# Exploring a minibinder's interface with a Ruegeria monooxygenase

The target, antibiotic biosynthesis monooxygenase from Ruegeria: MTEDVYWILRLTLKDGQDKVFETLMGEMVAATLKESGAKAYEWHRSGSAVHIYERYGSADDALIHLGHFRSNFASRFTAILEPTGMDVYGAVNDELRKALSAMGAQFYDHVGGFGR

The starting design, a 94-residue minibinder: SRRRRGRFSYVGFFRAFVLDGFKEKYEAFRRRVGAADVDDADDDAFLARIRREDIEIYHELEAVARRLGTSPRRALRFVQREGFPALRALIDAQ

In silico complex, binder last:
């Protein structure tokens, strides 16, 4: 997909926060489902390690999502989750690159393969 | 050879999504309530007004206060007196 942007955000869930985590995750998934530009939004967990796979139809769609996150969830999110890494793929534009670079996200160029 | 990329920064994540969000919402809130109201209000009354009128600003202020190891009241006072550049510098020093 030449216009999609997608990433894996890696986090650690703070001890004792399982119930708060489930509530917040449910709210964030429900909100993201309403974004026409969100193509995938999948939360995965192994113990305290949390990975969120996110795929958007364009860099602008990703920026819309980041705005929603910043407005509605970021303070509650950082209260229970500590981000540890972010790996970014796809057709990043200058604005999205600036936003994600500010937090130290790593960007990868496509070098082969396909998606369906 | 590949250039070593910067480490992921929790401080950078916090700045991008919590601090900058707080700054934007707080500055919009101040424009709505007017400079005279902000300058004359005591910290407790103004904090209560923020919580009542825009709970999301209050949640962001709480997150900033938690990051700094202080109270929402003290964080609010600091921003009012020193401004956002000073607040950012304080967060970066943590």
């Amino acid at each position: 997909m030449t216009e999609d942007v997608y990433w894996i955000l890696r986090l650690t869930l703070k001890d004792g926060q399982d119930k708060v985590f489930e509530t917040l995750m449910g709210e964030m998934v429900a909100a993201t489902l309403k974004e026409s530009g969100a193509k995938a939004y999948e939360w995965h967990r192994s113990g305290s390690a949390v990975h969120i796979y996110e795929r958007y139809g364009s860099a602008d769609d990703a920026l819309i999502h980041l705005g929603h996150f910043r407005s509605n969830f970021a303070s509650r999110f950082t209260a229970i989750l500590e981000p540890t890494g972010m790996d970014v793929y796809g057709a990043v534009n200058d604005e999205l690159r600036k936003a994600l670079s500010a937090m130290g996200a790593q960007f990868y160029d496509h070098v082969g393969g396909f998606g369906r | 050879s590949r250039r070593r990329r910067g480490r992921f920064s929790y401080v950078g994540f916090f700045r991008a999504f919590v601090l900058d969000g707080f700054k934007e919402k707080y500055e919009a809130f101040r424009r709505r309530v007017g400079a005279a109201d902000v300058d004359d209000a005591d910290d407790d009354a103004f904090l209560a007004r923020i919580r009542r009128e825009d709970i999301e600003i209050y949640h962001e202020l709480e997150a900033v206060a938690r990051r700094l190891g202080t109270s929402p009241r003290r964080a609010l006072r600091f921003v009012q007196r020193e401004g956002f550049p000073a607040l950012r510098a304080l967060i970066d020093a943590q």

All structures and effects on binding here are computed rather than measured.

The site combines helical target residues, including L66, F69, F77 and M103, with the strand residues L9 and E82 to M86. The binder covers this largely nonpolar patch with F8, from a loop, and F13 and F17, from helix 1. Its helix 3 lies along a polar edge formed by target R70, S71, N72 and S75. Every mutation is in the binder, and the starting design is the first running best.

## 1. E56->N

E56, in helix 3, only grazes target S71 and N72. What does a shorter, neutral amide do here?

Prediction: The modelled interaction holds about level. N56 hydrogen-bonds to the backbone of target S71, and binder R66 now meets target A79, but new contacts need not add up to a gain. The mutation is not kept.

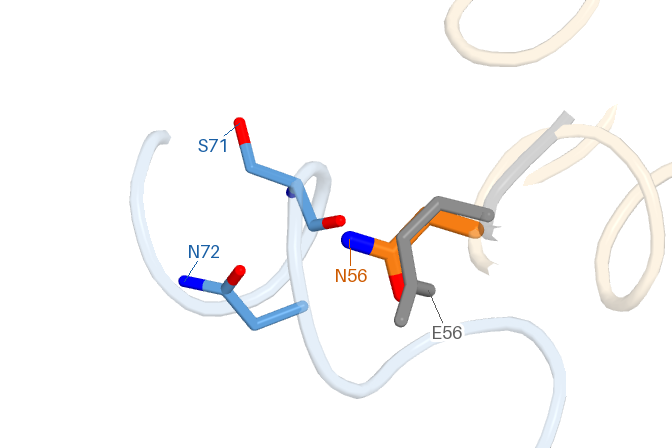
E56->N beside target S71 and N72, with the old side chain gray, the new one orange and target residues blue. Dashes in these pictures mark polar contacts in a single prediction; only those that persist from model to model count as bonds in the text.

## 2. E56->D

What if the same glutamate, at the fringe of target S71 and N72, is shortened but keeps its charge?

Prediction: The modelled interaction gets weaker. D56 makes no lasting contact with the target, perhaps because it has neither glutamate's reach nor asparagine's hydrogen-bond donor.

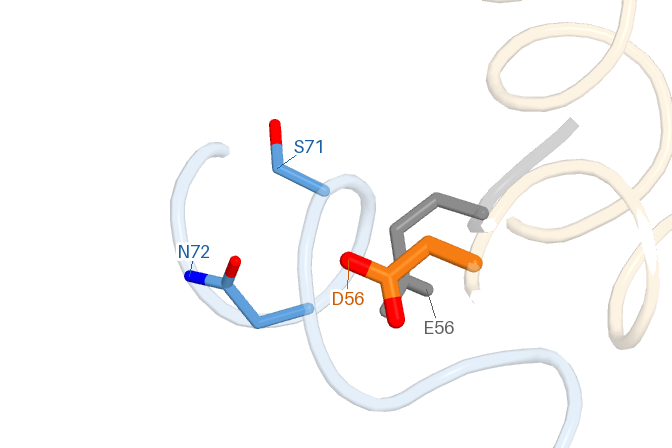
E56->D with target S71 and N72.

## 3. H59->D/V79->I

Binder H59, in helix 3, brushes target S75, while binder V79, in helix 4, has no consistent partner on the target. How do an acid and a bulkier branched residue fare?

Prediction: Together they weaken the modelled interaction, and the binder's placement becomes uncertain. Another acid beside binder E60 may be unfavorable, but the two mutations cannot be separated.

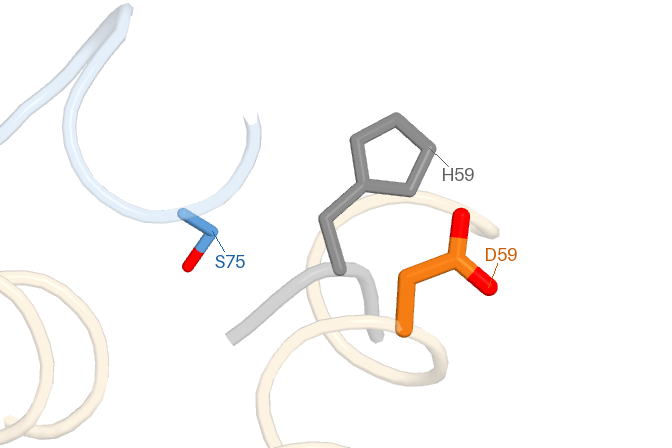
H59->D with target S75.

## 4. F8->E

The loop residue F8 lies against target P83, T84, G85, M86 and M103. Can glutamate take its place?

Prediction: The modelled interaction becomes far weaker, with no reliable docking arrangement. The likely cost is losing a flat, nonpolar ring and putting a charge where it would have to shed water.

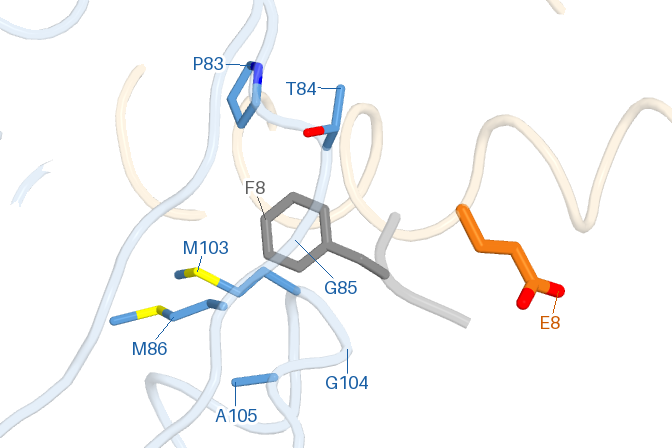
F8->E, laid onto the earlier design's pose, with target P83 to M86 and M103.

## 5. F17->N

F17, in helix 1, rests on target L66, F69, R70 and M103. What follows from a small polar side chain here?

Prediction: A much weaker modelled interaction follows, and the binder cannot be placed with confidence. Asparagine is probably too small and polar to cover this hydrophobic surface.

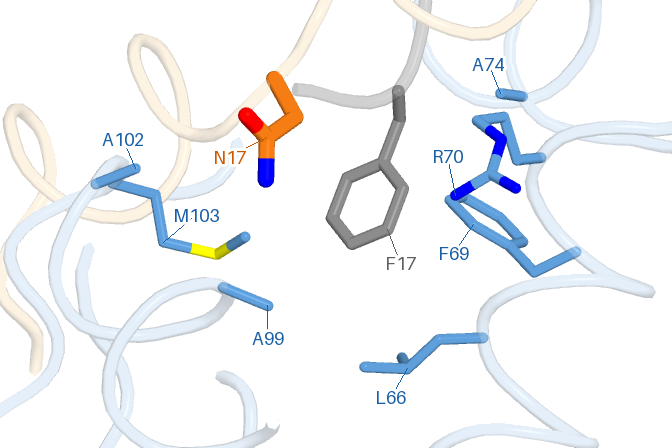
F17->N, overlaid on the earlier design's pose, with target L66, F69, R70 and M103.

## 6. R7->Q/F8->I

In the binder's loop, R7 just reaches target G104, and F8 covers target P83 to M86 and M103. What happens with glutamine and isoleucine instead?

Prediction: This mutant's modelled interaction is weaker, and its pose is unresolved. Branched isoleucine may fit the strand less well than a flat ring, though the loss of arginine could also contribute.

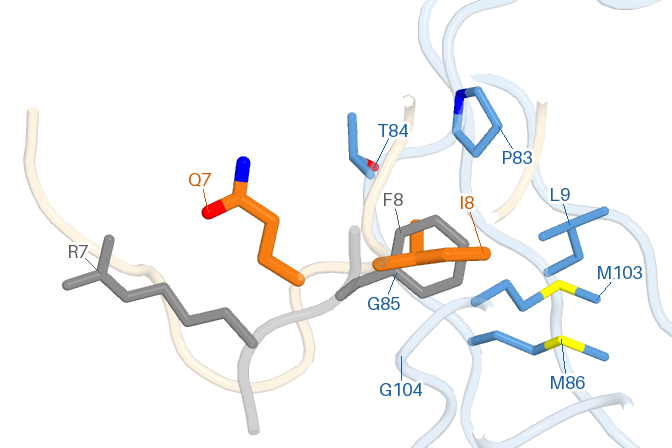
R7->Q/F8->I with target P83 to M86, M103 and G104.

## 7. F13->L

F13, in helix 1, sits among target F69, F77, T78, P83 and M103. How does leucine, smaller but still hydrophobic, compare?

Prediction: The modelled interaction weakens sharply, leaving no dependable pose. Leucine presumably fills too little of this pocket and gives up ring-to-ring packing.

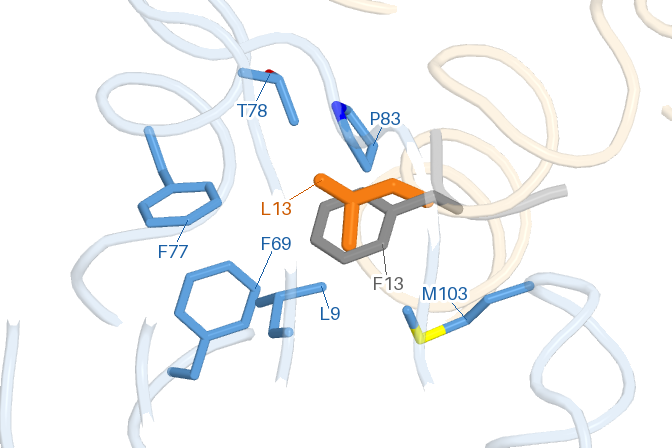
F13->L among target F69, F77, T78, P83 and M103.

## 8. F13->W

And if F13, in that same pocket around target F69, F77 and T78, grows into tryptophan?

Prediction: The modelled interaction gets stronger, and this mutant becomes the running best. W13 retains target F69, F77, P83 and M103, reaches target L9 and hydrogen-bonds to target T78. The larger ring and its NH seem to outweigh a lost contact between binder A63 and target S75.

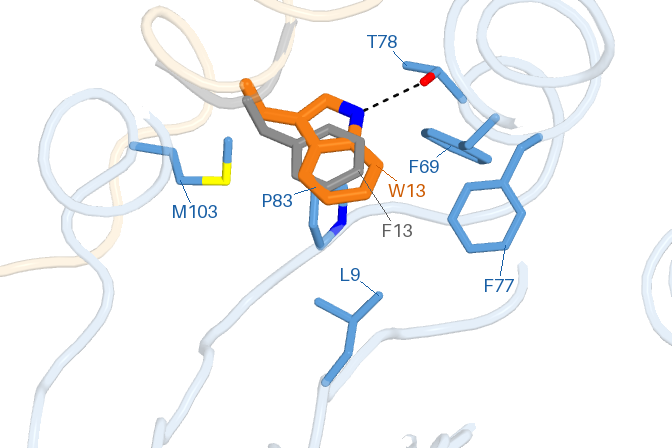
F13->W among target L9, F69, F77, T78, P83 and M103.

## 9. E24->D

E24, in helix 1, forms a salt bridge with target R70. Does the acid's length matter?

Prediction: Little changes in the modelled interaction. D24 only skims target R70, suggesting that the bridge contributes little overall. The running best keeps E24.

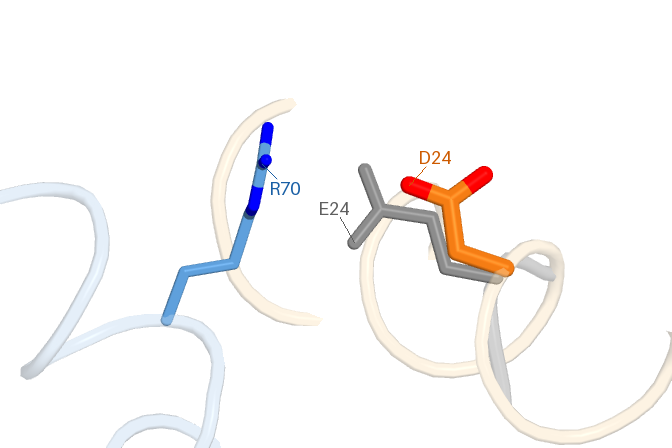
E24->D with target R70.

## 10. R3->K

R3, in the binder's opening loop, has no regular contact with the target. What comes of exchanging one positive residue for another?

Prediction: The modelled interaction is essentially unchanged. Lysine does not engage the target either, and R3 stays.

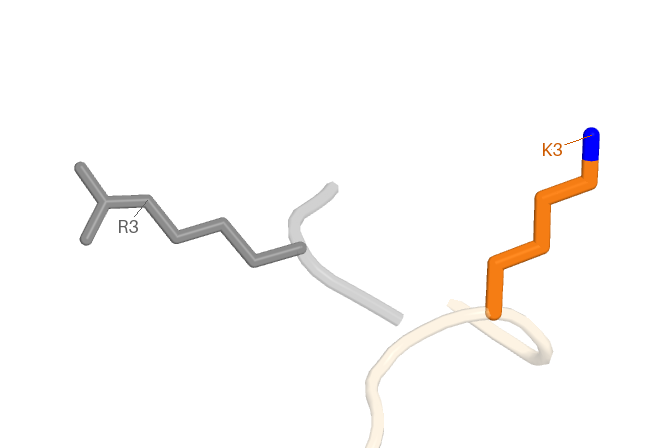
R3->K, with the old binder laid onto the new pose and no target residue close enough to draw.

## 11. E56->N/L61->V

In the running best, E56 lightly touches target N72, while L61, also in helix 3, makes no sustained target contact. What do asparagine and valine do together?

Prediction: The pair strengthens the modelled interaction, and both join W13 in the running best. N56 hydrogen-bonds to the backbone of target S71 and to target N72, against which it also packs; V61 stays off the interface. These bonds are a plausible cause, but E56->N alone is neutral in the starting design, so V61 or the presence of W13 may matter too.

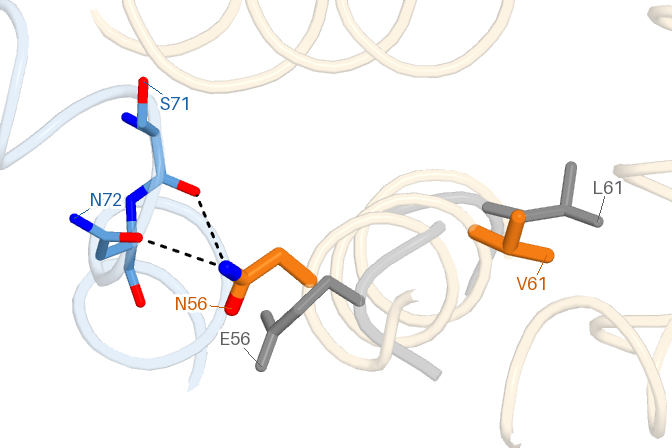
E56->N/L61->V with target S71 and N72.

## 12. R3->Y

Binder R3 still lacks a stable partner on the target. Does an aromatic ring in this loop make a difference?

Prediction: The modelled interaction stays about where it is. Y3 finds no partner either and is not carried forward.

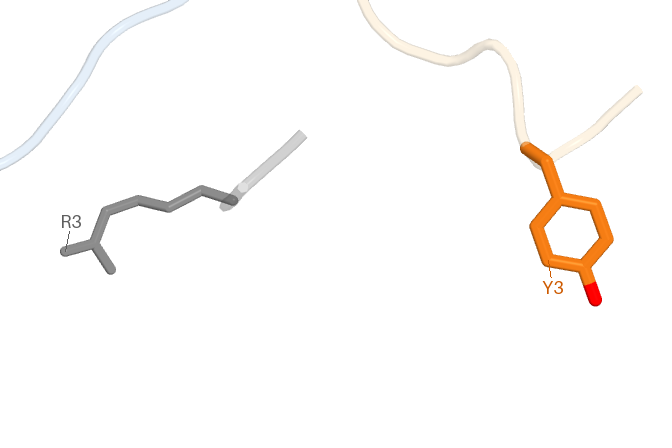
R3->Y, with the old binder overlaid on the new pose and no target residue within drawing range.

## 13. F8->Y

Binder F8 now contacts target P83 to M86, M103 and G104. What is the effect of adding a hydroxyl to its ring?

Prediction: The modelled interaction is far weaker, and no trustworthy pose emerges. The hydroxyl may lack room or a hydrogen-bond partner. Taken with the glutamate and isoleucine mutants, this suggests a site selective for both shape and nonpolar character.

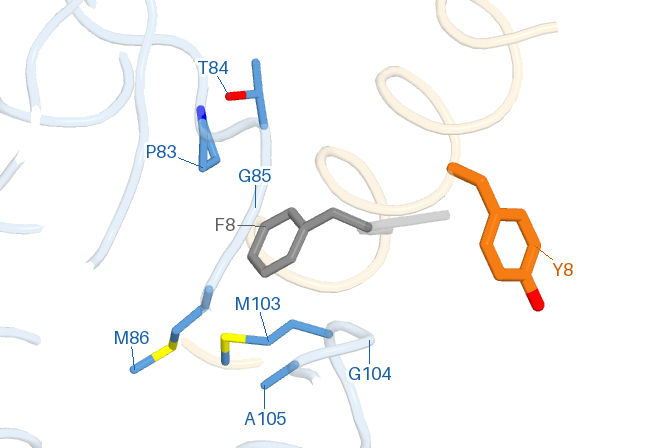
F8->Y, laid onto the earlier design's pose, with target P83 to M86, M103 and G104.

## 14. W13->F/A16->V

W13 fills its pocket and hydrogen-bonds to target T78, while A16, a turn along helix 1, grazes target R70 and M103. What if the first shrinks and the second grows?

Prediction: The modelled interaction comes out about even, so the running best stands. F13 gives up target L9 and the bond to target T78, and binder K25 loses its bond to the backbone of target R70. Meanwhile, binder V16 meets target M103 and binder V18 meets target A74, which may compensate.

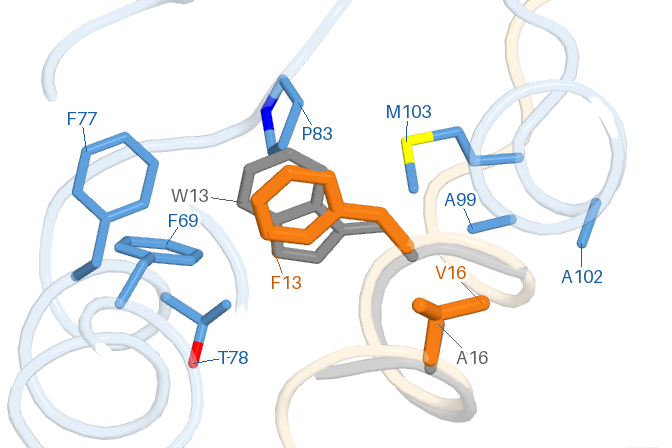
W13->F/A16->V with target F69, F77, T78, P83 and M103.

## 15. W13->M

Binder W13 nestles against target L9, F69, F77, P83 and M103. How does flexible methionine fare there?

Prediction: The modelled interaction loses a great deal of strength, and the binder's position is uncertain. As with leucine, hydrophobicity without a broad aromatic ring appears insufficient.

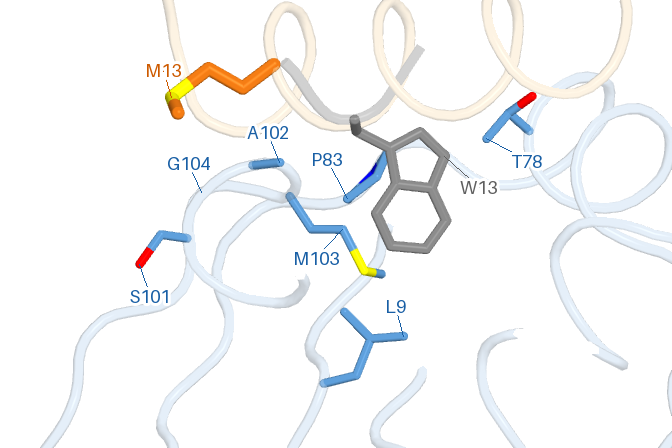
W13->M with target L9, T78, P83 and M103.

## 16. A63->T

A63, in helix 3, touches target S75 in the running best. What does threonine's hydroxyl change?

Prediction: There is no clear shift in the modelled interaction, and A63 stays. T63 hydrogen-bonds to the backbone of target S75, while binder Y10 and F14 pick up target E82 and T78, respectively. The contacts do not explain the lack of gain.

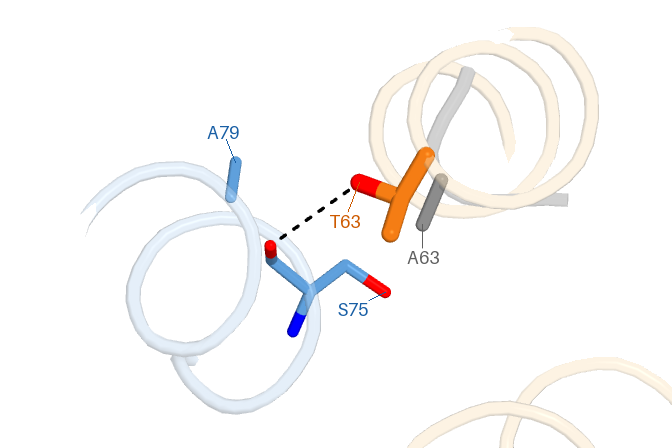
A63->T with target S75 and A79.

## 17. E60->D

E60, in helix 3, makes only glancing contact with target R70 and S75. What happens when this acid is one carbon shorter?

Prediction: The modelled interaction gets far stronger, making this mutant the running best. D60 hydrogen-bonds to target S75. The shorter side chain may position its carboxylate with less flexibility to lose, although one bond may not explain so large a change.

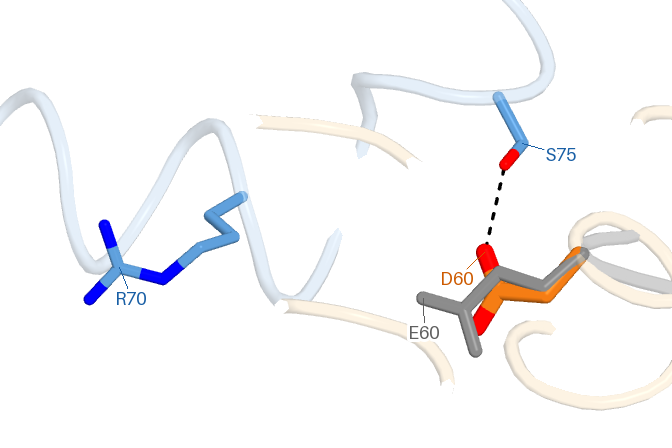
E60->D with target R70 and S75.

## What the predictions favor

The overall best design carries F13->W/E56->N/E60->D/L61->V: SRRRRGRFSYVGWFRAFVLDGFKEKYEAFRRRVGAADVDDADDDAFLARIRREDINIYHDVEAVARRLGTSPRRALRFVQREGFPALRALIDAQ

Its modelled interaction is far stronger than the starting design's, and its interface is confidently predicted.

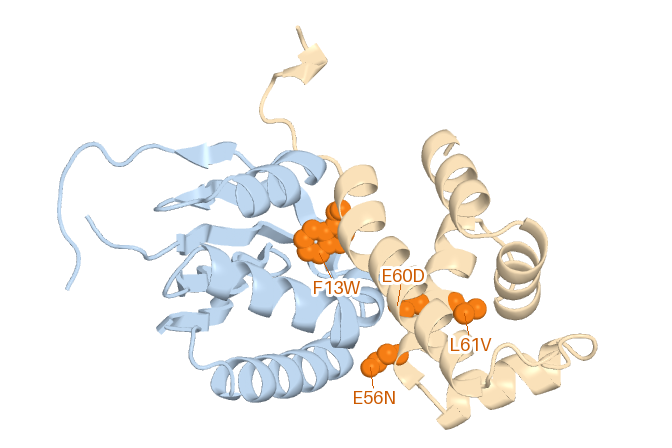
The whole final complex, with the target pale blue, the binder pale orange and side chains that differ from the start as orange spheres.

The predictions favor an aromatic core on the binder: F8 against the target's P83 to M86 strand, W13 in the pocket around target F69 and F77, and F17 over target L66 and F69. All three touch target M103, whose backbone also hydrogen-bonds to that of binder S9. Phenylalanine is workable at position 13, particularly in the mutant with V16.

Along the polar edge, they favor short hydrogen-bonding side chains: D60 for target S75, and N56, accompanied by V61, for target N72. Binder positions 3, 24 and 63 tolerate the substitutions tried.

To preserve predicted binding, avoid replacing F8, even with tyrosine, removing the ring at position 13, putting a small polar residue at 17, or using aspartate at 56. The H59->D/V79->I pair is also disfavored.